Nanobody design against a DUF5615 domain-containing protein

Target, a DUF5615 domain-containing protein from Hyphomicrobiales: MNFLLDAGVPISVGRTLQEHNHSVIFYPEVLPEKATDLHVCETALRNDAILVAIDGDMRRIANRFGNNPRFDKLSLLHFGCNEALAAKRLTQAMALIEAEWAFKLEKASRRLWFEVTGQYFKTVR

Starting nanobody, numbered sequentially along the chain: QLQLVESGGGLVQAGGSMRLSCAASRNINNYIVGWHRQAPGKQRELVAKIAFNIPNYADSVKGRFTISRDNTKNTVYLQMNSLKVEDTAVYYCAAYNSIEKERYWGQGTQVTVSS

This is the structural model for those sequences.
């Protein structure tokens, strides 16, 4: 799986993804420093990458583009938990995340849309 | 540490083509790999980079150069077409890991374009 990380995502999340044999890049390193949210979403779509976010900024992006047919196949992994817990919660969620991605690859769902909180996991297809 | 070895440089006539190779000492799937060049008396500049399968090019080489990768060989290529005298430089391979915040450089390969 290809994961495109927001600059605010903890390095420990990136390391956890690499330890599960996934490719990880922070998006400021592949886009101009002044890249818009639209450019980030387009980059994720073109590369069949999962956009990774923490806090509310990506939730705002999701609301802006959620019903737009251009971005209805955008995959998102969002952390709604304390940054210190994100890597641990990700480890607990990894098998389910990989299962959701398999559904997307088999075209059983149009995308991966996954939220990790301190108390639960949420999927939207 | 990651070692990068460039090859494929040399002398070529203007309008000609050349392919550079960058061989890595280990797997580079988590790296942004790029080609930089430095002409005599000039600063080193980014020519092209590749992240996942996303190429990015400097405006001066768009449509003439193509960056690609072969993950089974841990190698990145720069195909240079329609070469100009202005493309004369030492070409360096660089690899950047966004998790470790580390950049590695090769030794460089000379490309000389004659008119």
């Amino acid at each position: 799986m290809n994961f495109l990380l927001d600059a605010g995502v903890p390095i420990s999340v990136g390391r956890t993804l690499q330890e599960h044999n996934h490719s990880v890049i922070f998006y400021p390193e592949v886009l101009p420093e002044k890249a818009t949210d639209l450019h980030v979403c387009e980059t994720a779509l073109r590369n069949d990458a999962i956009l990774v976010a923490i806090d509310g900024d990506m939730r705002r992006i999701a609301n802006r583009f959620g019903n737009n047919p251009r971005f209805d196949k955008l995959s998102l992994l969002h952390f709604g938990c304390n940054e210190a817990l994100a890597a641990k919660r990700l480890t607990q969620a990894m098998a389910l995340i990989e299962a959701e991605w398999a559904f997307k690859l088999e075209k059983a769902s149009r995308r991966l849309w996954f939220e990790v909180t301190g108390q639960y996991f949420k999927t939207v297809r | 540490q990651l070692q990068l070895v460039e090859s494929g440089g040399g002398l070529v006539q203007a309008g000609g083509s050349m392919r550079l190779s960058c061989a890595a000492s280990r797997n580079i799937n988590n790296y942004i790999v790029g080609w930089h060049r430095q002409a005599p008396g000039k600063q080193r500049e980014l020519v092209a980079k590749i992240a996942f399968n996303i190429p990015n090019y400097a405006d001066s080489v768009k449509g003439r150069f193509t960056i690609s990768r072969d993950n089974t060989k841990n190698t990145v290529y720069l195909q240079m077409n329609s070469l100009k005298v202005e493309d004369t430089a030492v070409y360096y391979c660089a690899a950047y890991n966004s998790i470790e915040k580390e950049r590695y450089w090769g030794q460089g390969t000379q490309v000389t374009v004659s008119s």

All structures and binding outcomes here were computed, and none was measured.

1. N56M changed a CDR2 residue that only grazed target Val30. In this variant, predicted binding was preserved. The methionine could not be placed reliably, and the starting design remained the running best.

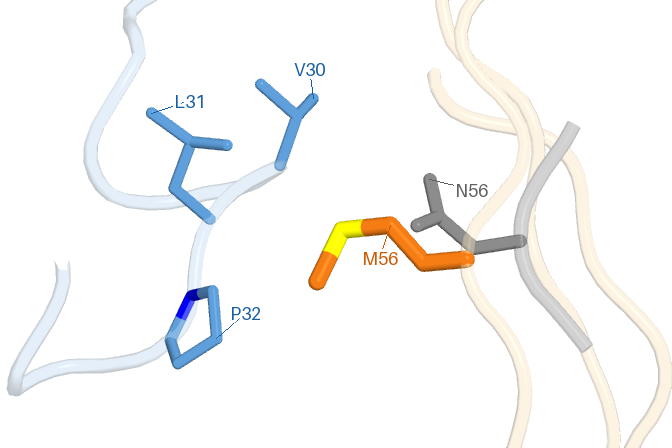
N56M near target Val30, Leu31 and Pro32, with the old side chain gray, the new one orange and target residues blue. Each close-up shows one of several predicted models, with close polar atoms joined by dashes; the text goes by what most predictions agree on, which may be fewer bonds.

2. I32R replaced a CDR1 isoleucine that rested against target Glu29 and Val30. With it, the binder was predicted to hold the target about as firmly. The arginine's position was uncertain, so no pairing with Glu29 could be assumed. The change was not kept.

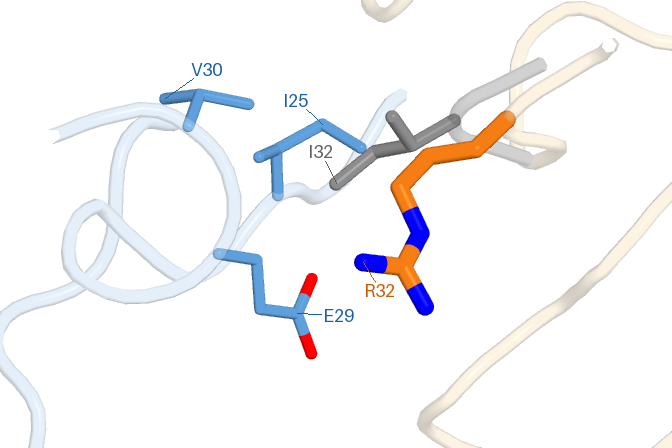
I32R beside target Ile25, Glu29 and Val30.

3. I32F put an aromatic ring in place of the same isoleucine, next to target Glu29 and Val30. Modelled binding was impaired. No dependable geometry emerged, but a rigid ring may have been harder to accommodate than isoleucine or flexible arginine.

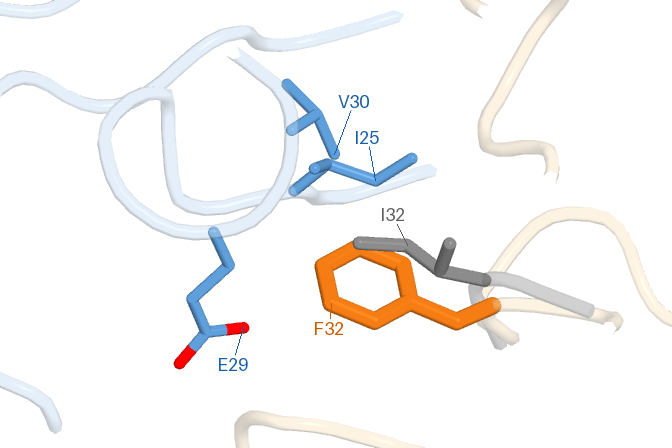
I32F beside target Ile25, Glu29 and Val30.

4. N97Y and S98T came together in CDR3, where Asn97 had brushed target Gln18 and Ser98 had hydrogen-bonded to target Glu29. The pair left predicted binding essentially unchanged. Tyr97 lay against Gln18 and hydrogen-bonded to it, while Thr98 bonded to the backbone of target Phe26 and touched Glu29. Binder Ile99 lost contact with target Arg15, perhaps offsetting these gains. Neither change was kept.

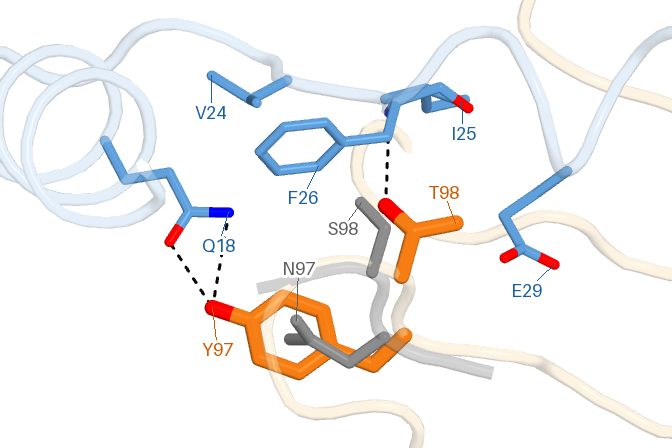
N97Y and S98T with target Gln18, Phe26 and Glu29.

5. N29Q lengthened a CDR1 side chain that just reached target Ser23. This binder was expected to grip the target about the same. Gln29 settled against Ser23, apparently to little benefit, and Asn29 stayed.

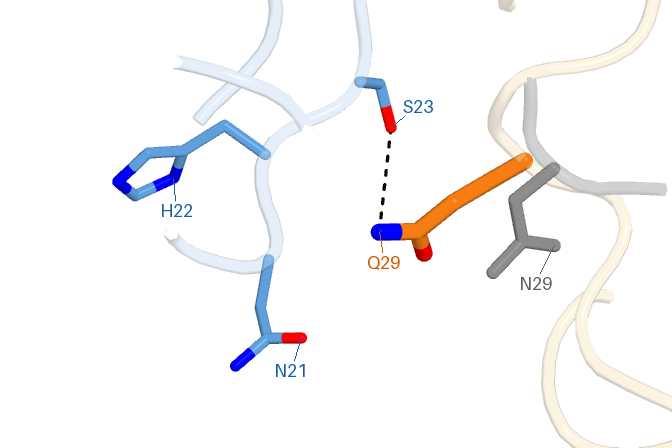
N29Q near target Asn21, His22 and Ser23.

6. N53G and I99L were combined. Binder Asn53 had skimmed target Asn47, and Ile99 had nestled among target Gly14, Arg15, Gln18 and Phe26. The variant preserved computed binding. The Gly53 backbone hydrogen-bonded to Asn47, and Leu99 traded Arg15 for target Val24. A similarly sized aliphatic residue seemed tolerable at 99, but neither change went forward.

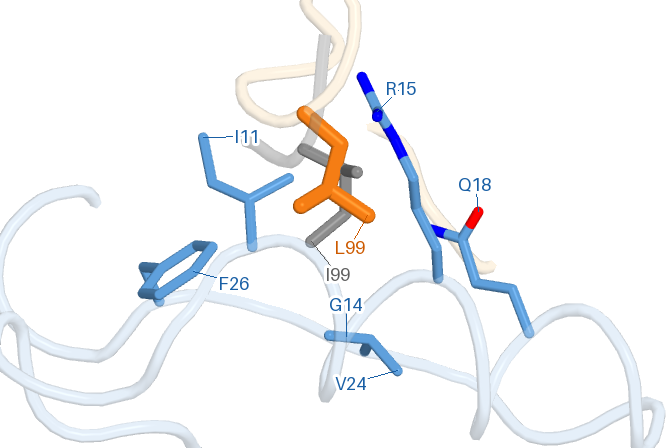
I99L among target Gly14, Arg15, Gln18, Val24 and Phe26.

7. N30Q extended a CDR1 asparagine that hydrogen-bonded to target Gln18 and the backbone of target Val24. The modelled binder held the target about as firmly. Gln30 instead leaned on target Ser23, binder Asn29 gained hydrogen bonds to target Asn2 and Ser23, and binder Ser98 lost its bond to target Glu29. These exchanges may have balanced out, and the running best stood.

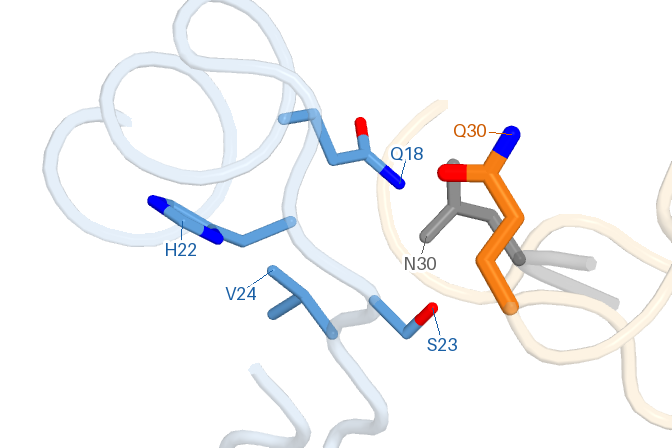
N30Q with target Gln18, Ser23 and Val24.

8. S98L and I99W enlarged adjacent CDR3 residues, the serine bonded to target Glu29 and the isoleucine seated against target Gly14, Arg15, Gln18 and Phe26. Together they weakened predicted binding. Neither new side chain had a trustworthy position. Added bulk or the lost hydroxyl could have been responsible.

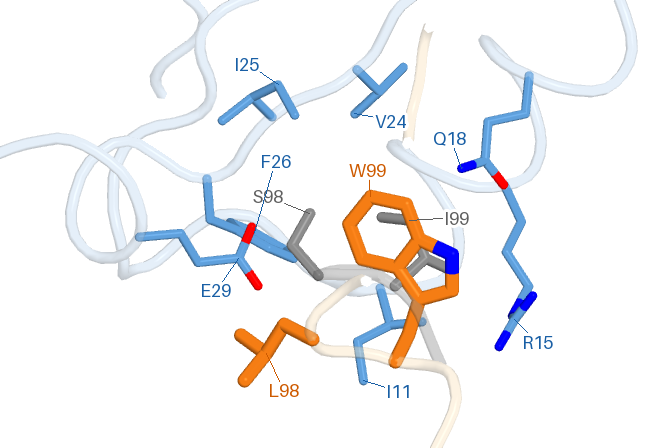
S98L and I99W near target Arg15, Gln18, Phe26 and Glu29.

9. I54V trimmed a CDR2 side chain lying against target Thr43 and Asn47. The predicted grip was about the same. The valine's contacts were unresolved, though the result suggested that isoleucine's extra carbon mattered little. The starting design was still the running best.

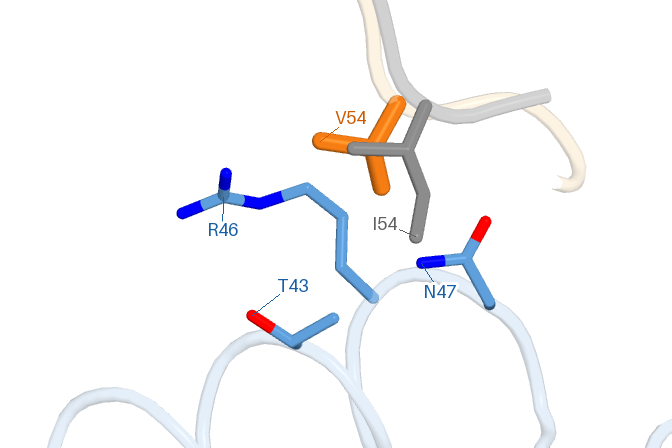
I54V beside target Thr43, Arg46 and Asn47.

10. N30G removed the binder side chain that bonded to target Gln18 and the Val24 backbone. Predicted binding was enhanced in this variant, which became the running best. Gly30 only brushed target Ser23, Val24 and Ile25, and binder Asn29 gained hydrogen bonds to target Asn2 and Ser23. In CDR3, Ser98 lost its bond to target Glu29 and Ile99 its contact with target Phe26. N30Q had produced the same Asn29 bonds without benefit, so glycine's small size or backbone freedom was the likelier cause.

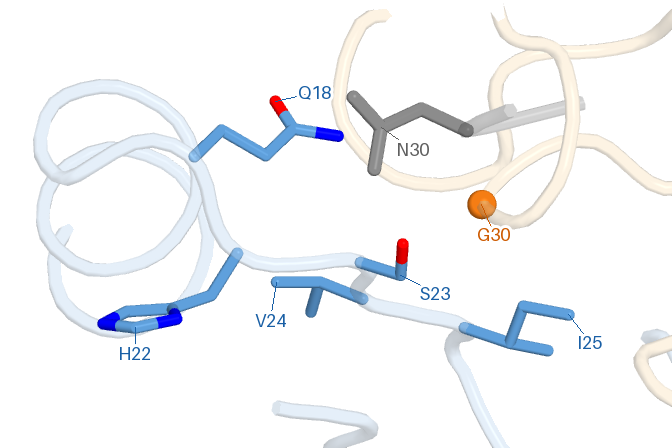
N30G with target Gln18, Ser23, Val24 and Ile25.

11. N97D placed a negative charge where binder Asn97 now hydrogen-bonded to target Gln18. With it, the binder was predicted to hold the target more firmly, and the change joined N30G in the running best. Asp97 kept that bond, while binder Asn56 lost one to the backbone of target Val30. A carboxylate may have accepted the hydrogen bond from Gln18 more strongly than a neutral amide did.

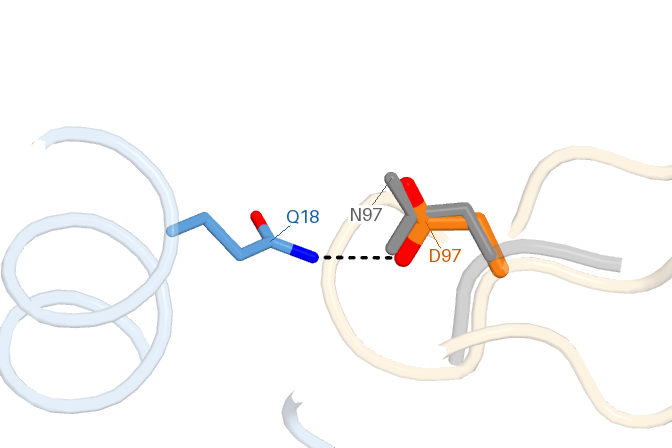
N97D beside target Gln18.

12. N56R introduced a long, positive side chain at a binder position that now lacked any stable target contact. Computed binding was impaired. Arg56 hydrogen-bonded to the backbone of target Val30, so the contacts did not explain the loss.

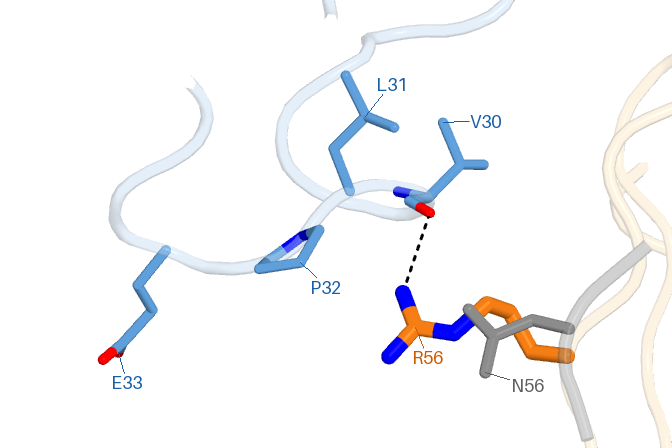
N56R near target Val30, Leu31, Pro32 and Glu33.

13. G30N restored asparagine where the binder's glycine lightly touched target Ser23, Val24 and Ile25. The reversal weakened modelled binding. Asn30 rested on Ser23 without recovering its original hydrogen bonds, although binder Asn56 regained its bond to the target Val30 backbone. This again suggested that the loop fitted better without a side chain here.

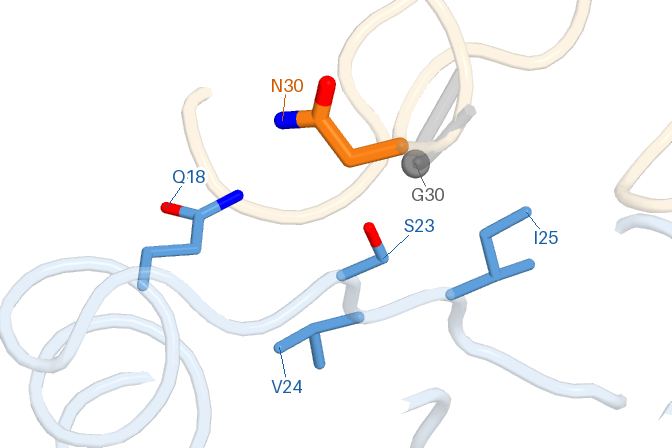
G30N with target Gln18, Ser23, Val24 and Ile25.

14. S98V replaced a binder serine that hydrogen-bonded to the target Phe26 backbone and touched both Phe26 and Glu29. This binder was predicted to grip the target worse. Val98 kept only the Glu29 contact. Binder Ile99 regained Phe26, but Asp97 lost its bond to target Gln18, and binder Ile32 and Glu100 lost packing against target Ile25 and Arg15, respectively. The hydroxyl probably helped seat CDR3, consistent with the earlier threonine and leucine variants.

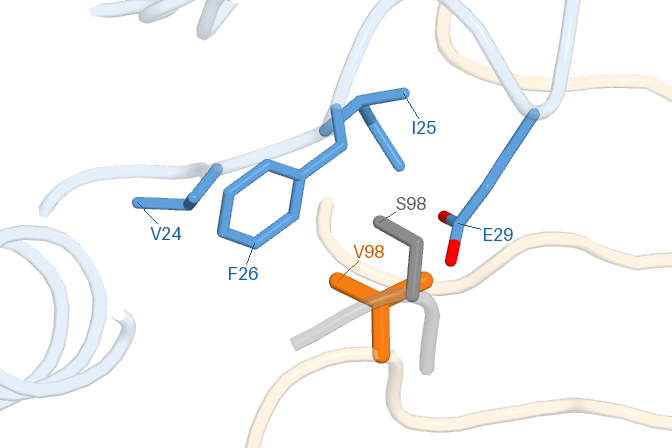
S98V beside target Val24, Ile25, Phe26 and Glu29.

15. I99Y put a phenol ring where the binder's isoleucine met target Gly14, Arg15, Gln18 and Val24. Predicted binding was greatly diminished in this variant. The tyrosine could not be located with confidence. It was plausibly too large for the space between the target's helix and strand.

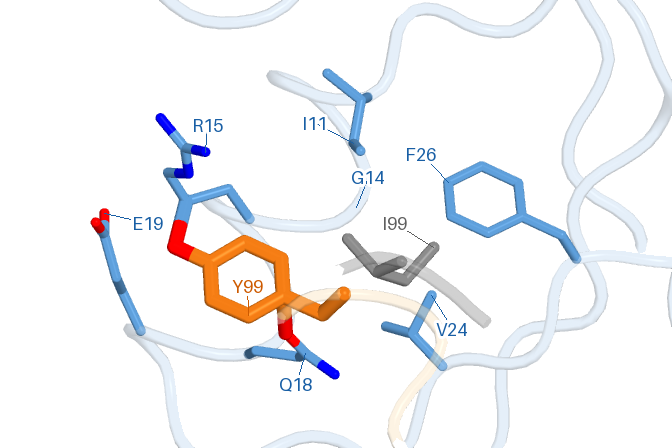
I99Y among target Gly14, Arg15, Gln18, Val24 and Phe26.

16. P55V and I99V were made together. Binder Pro55 had no lasting target contact, while Ile99 touched target Gly14, Arg15, Gln18 and Val24. With both changes, the modelled binder held the target more firmly and became the running best. Val99 kept those contacts and added target Phe26, suggesting a snugger fit. Val55 made no steady contact but might have altered the shape of CDR2, so neither change could take sole credit.

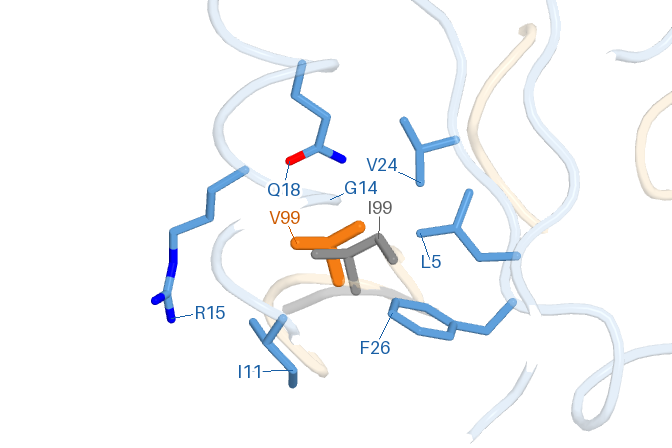
I99V among target Gly14, Arg15, Gln18, Val24 and Phe26.

17. G30R and F52L altered two binder loops. Gly30 had grazed target Ser23 through Ile25, and Phe52 had covered target Asn2, Phe3, Ser23, Ile25 and Asn47. Predicted binding was severely impaired. Arg30 hydrogen-bonded to target Gln18, but Leu52 reached only Asn2 and Asn47, and binder Ala51 lost target Val30. Losing the broad ring, the glycine or both could have caused the drop.

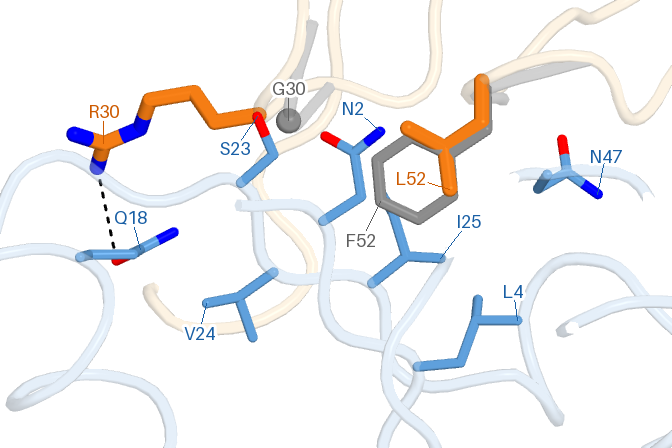
G30R and F52L with target Asn2, Gln18, Ser23, Ile25 and Asn47.

18. D97M removed the binder carboxylate that hydrogen-bonded to target Gln18. It weakened computed binding. Met97 merely lay against Gln18, binder Glu100 lost its salt bridge to target Arg15, and Val99 lost target Val24. New contacts from binder Ala51 and Ser98 to target Ile25, and from Tyr96 to target Glu29, apparently did not compensate.

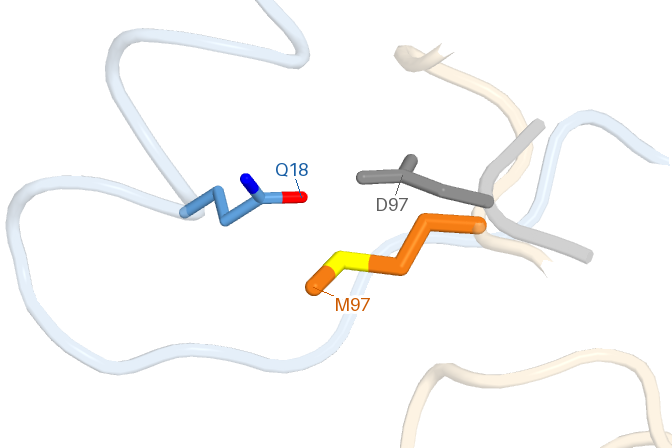
D97M beside target Gln18.

19. V99Q substituted a polar amide for the binder valine among target Gly14, Arg15, Gln18, Val24 and Phe26. This binder was expected to grip the target far worse. Gln99 lost Arg15 and Phe26, and binder Ser98 switched its hydrogen bond from the Phe26 backbone to target Glu29. Burying an amide without a hydrogen-bond partner was probably costly.

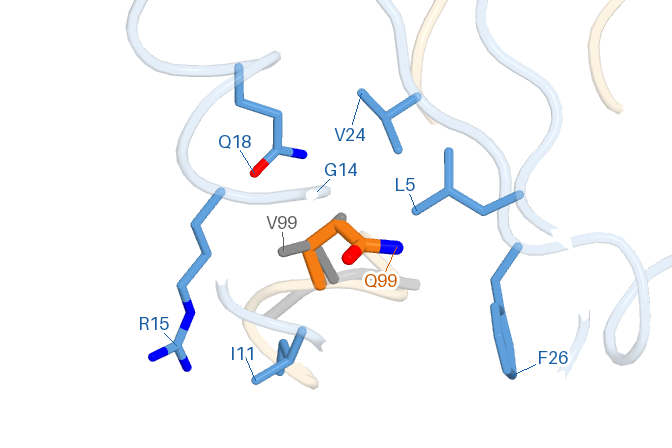
V99Q among target Gly14, Arg15, Gln18, Val24 and Phe26.

The best design overall was variant 16, carrying N30G, P55V, N97D and I99V. It was predicted to bind far better than the start, with moderate confidence in the modelled interface.

Final nanobody: QLQLVESGGGLVQAGGSMRLSCAASRNINGYIVGWHRQAPGKQRELVAKIAFNIVNYADSVKGRFTISRDNTKNTVYLQMNSLKVEDTAVYYCAAYDSVEKERYWGQGTQVTVSS

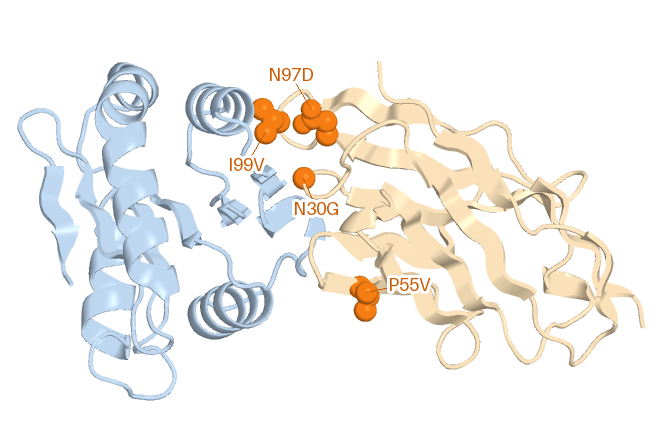
The final complex, with the target pale blue, the binder pale orange and side chains that differ from the start as orange spheres.

Against this target, the predictions favored a compact aliphatic side chain at binder position 99, between the helix bearing target Gly14, Arg15 and Gln18 and the strand bearing Val24 and Phe26. Around it they favored polar partners: Asp97 for target Gln18, Ser98 for the target Phe26 backbone and Glu100 for target Arg15, although Glu100 was never varied.

In CDR1, glycine did best at 30, with Asn29 bonding to target Asn2 and Ser23, and Ile32 lying across target Ile25, Glu29 and Val30. In CDR2, Phe52 supplied broad aromatic packing, though its contribution was never isolated. Binder Lys49 and Asn53 added hydrogen bonds to target Glu29 and Asn47, while Ala51 and Ile54 met target Val30.

The predictions argued against aromatic or polar residues at binder position 99, nonpolar replacements at 97 or 98, phenylalanine at 32, arginine at 56, and giving up Gly30, whether alone or together with Phe52.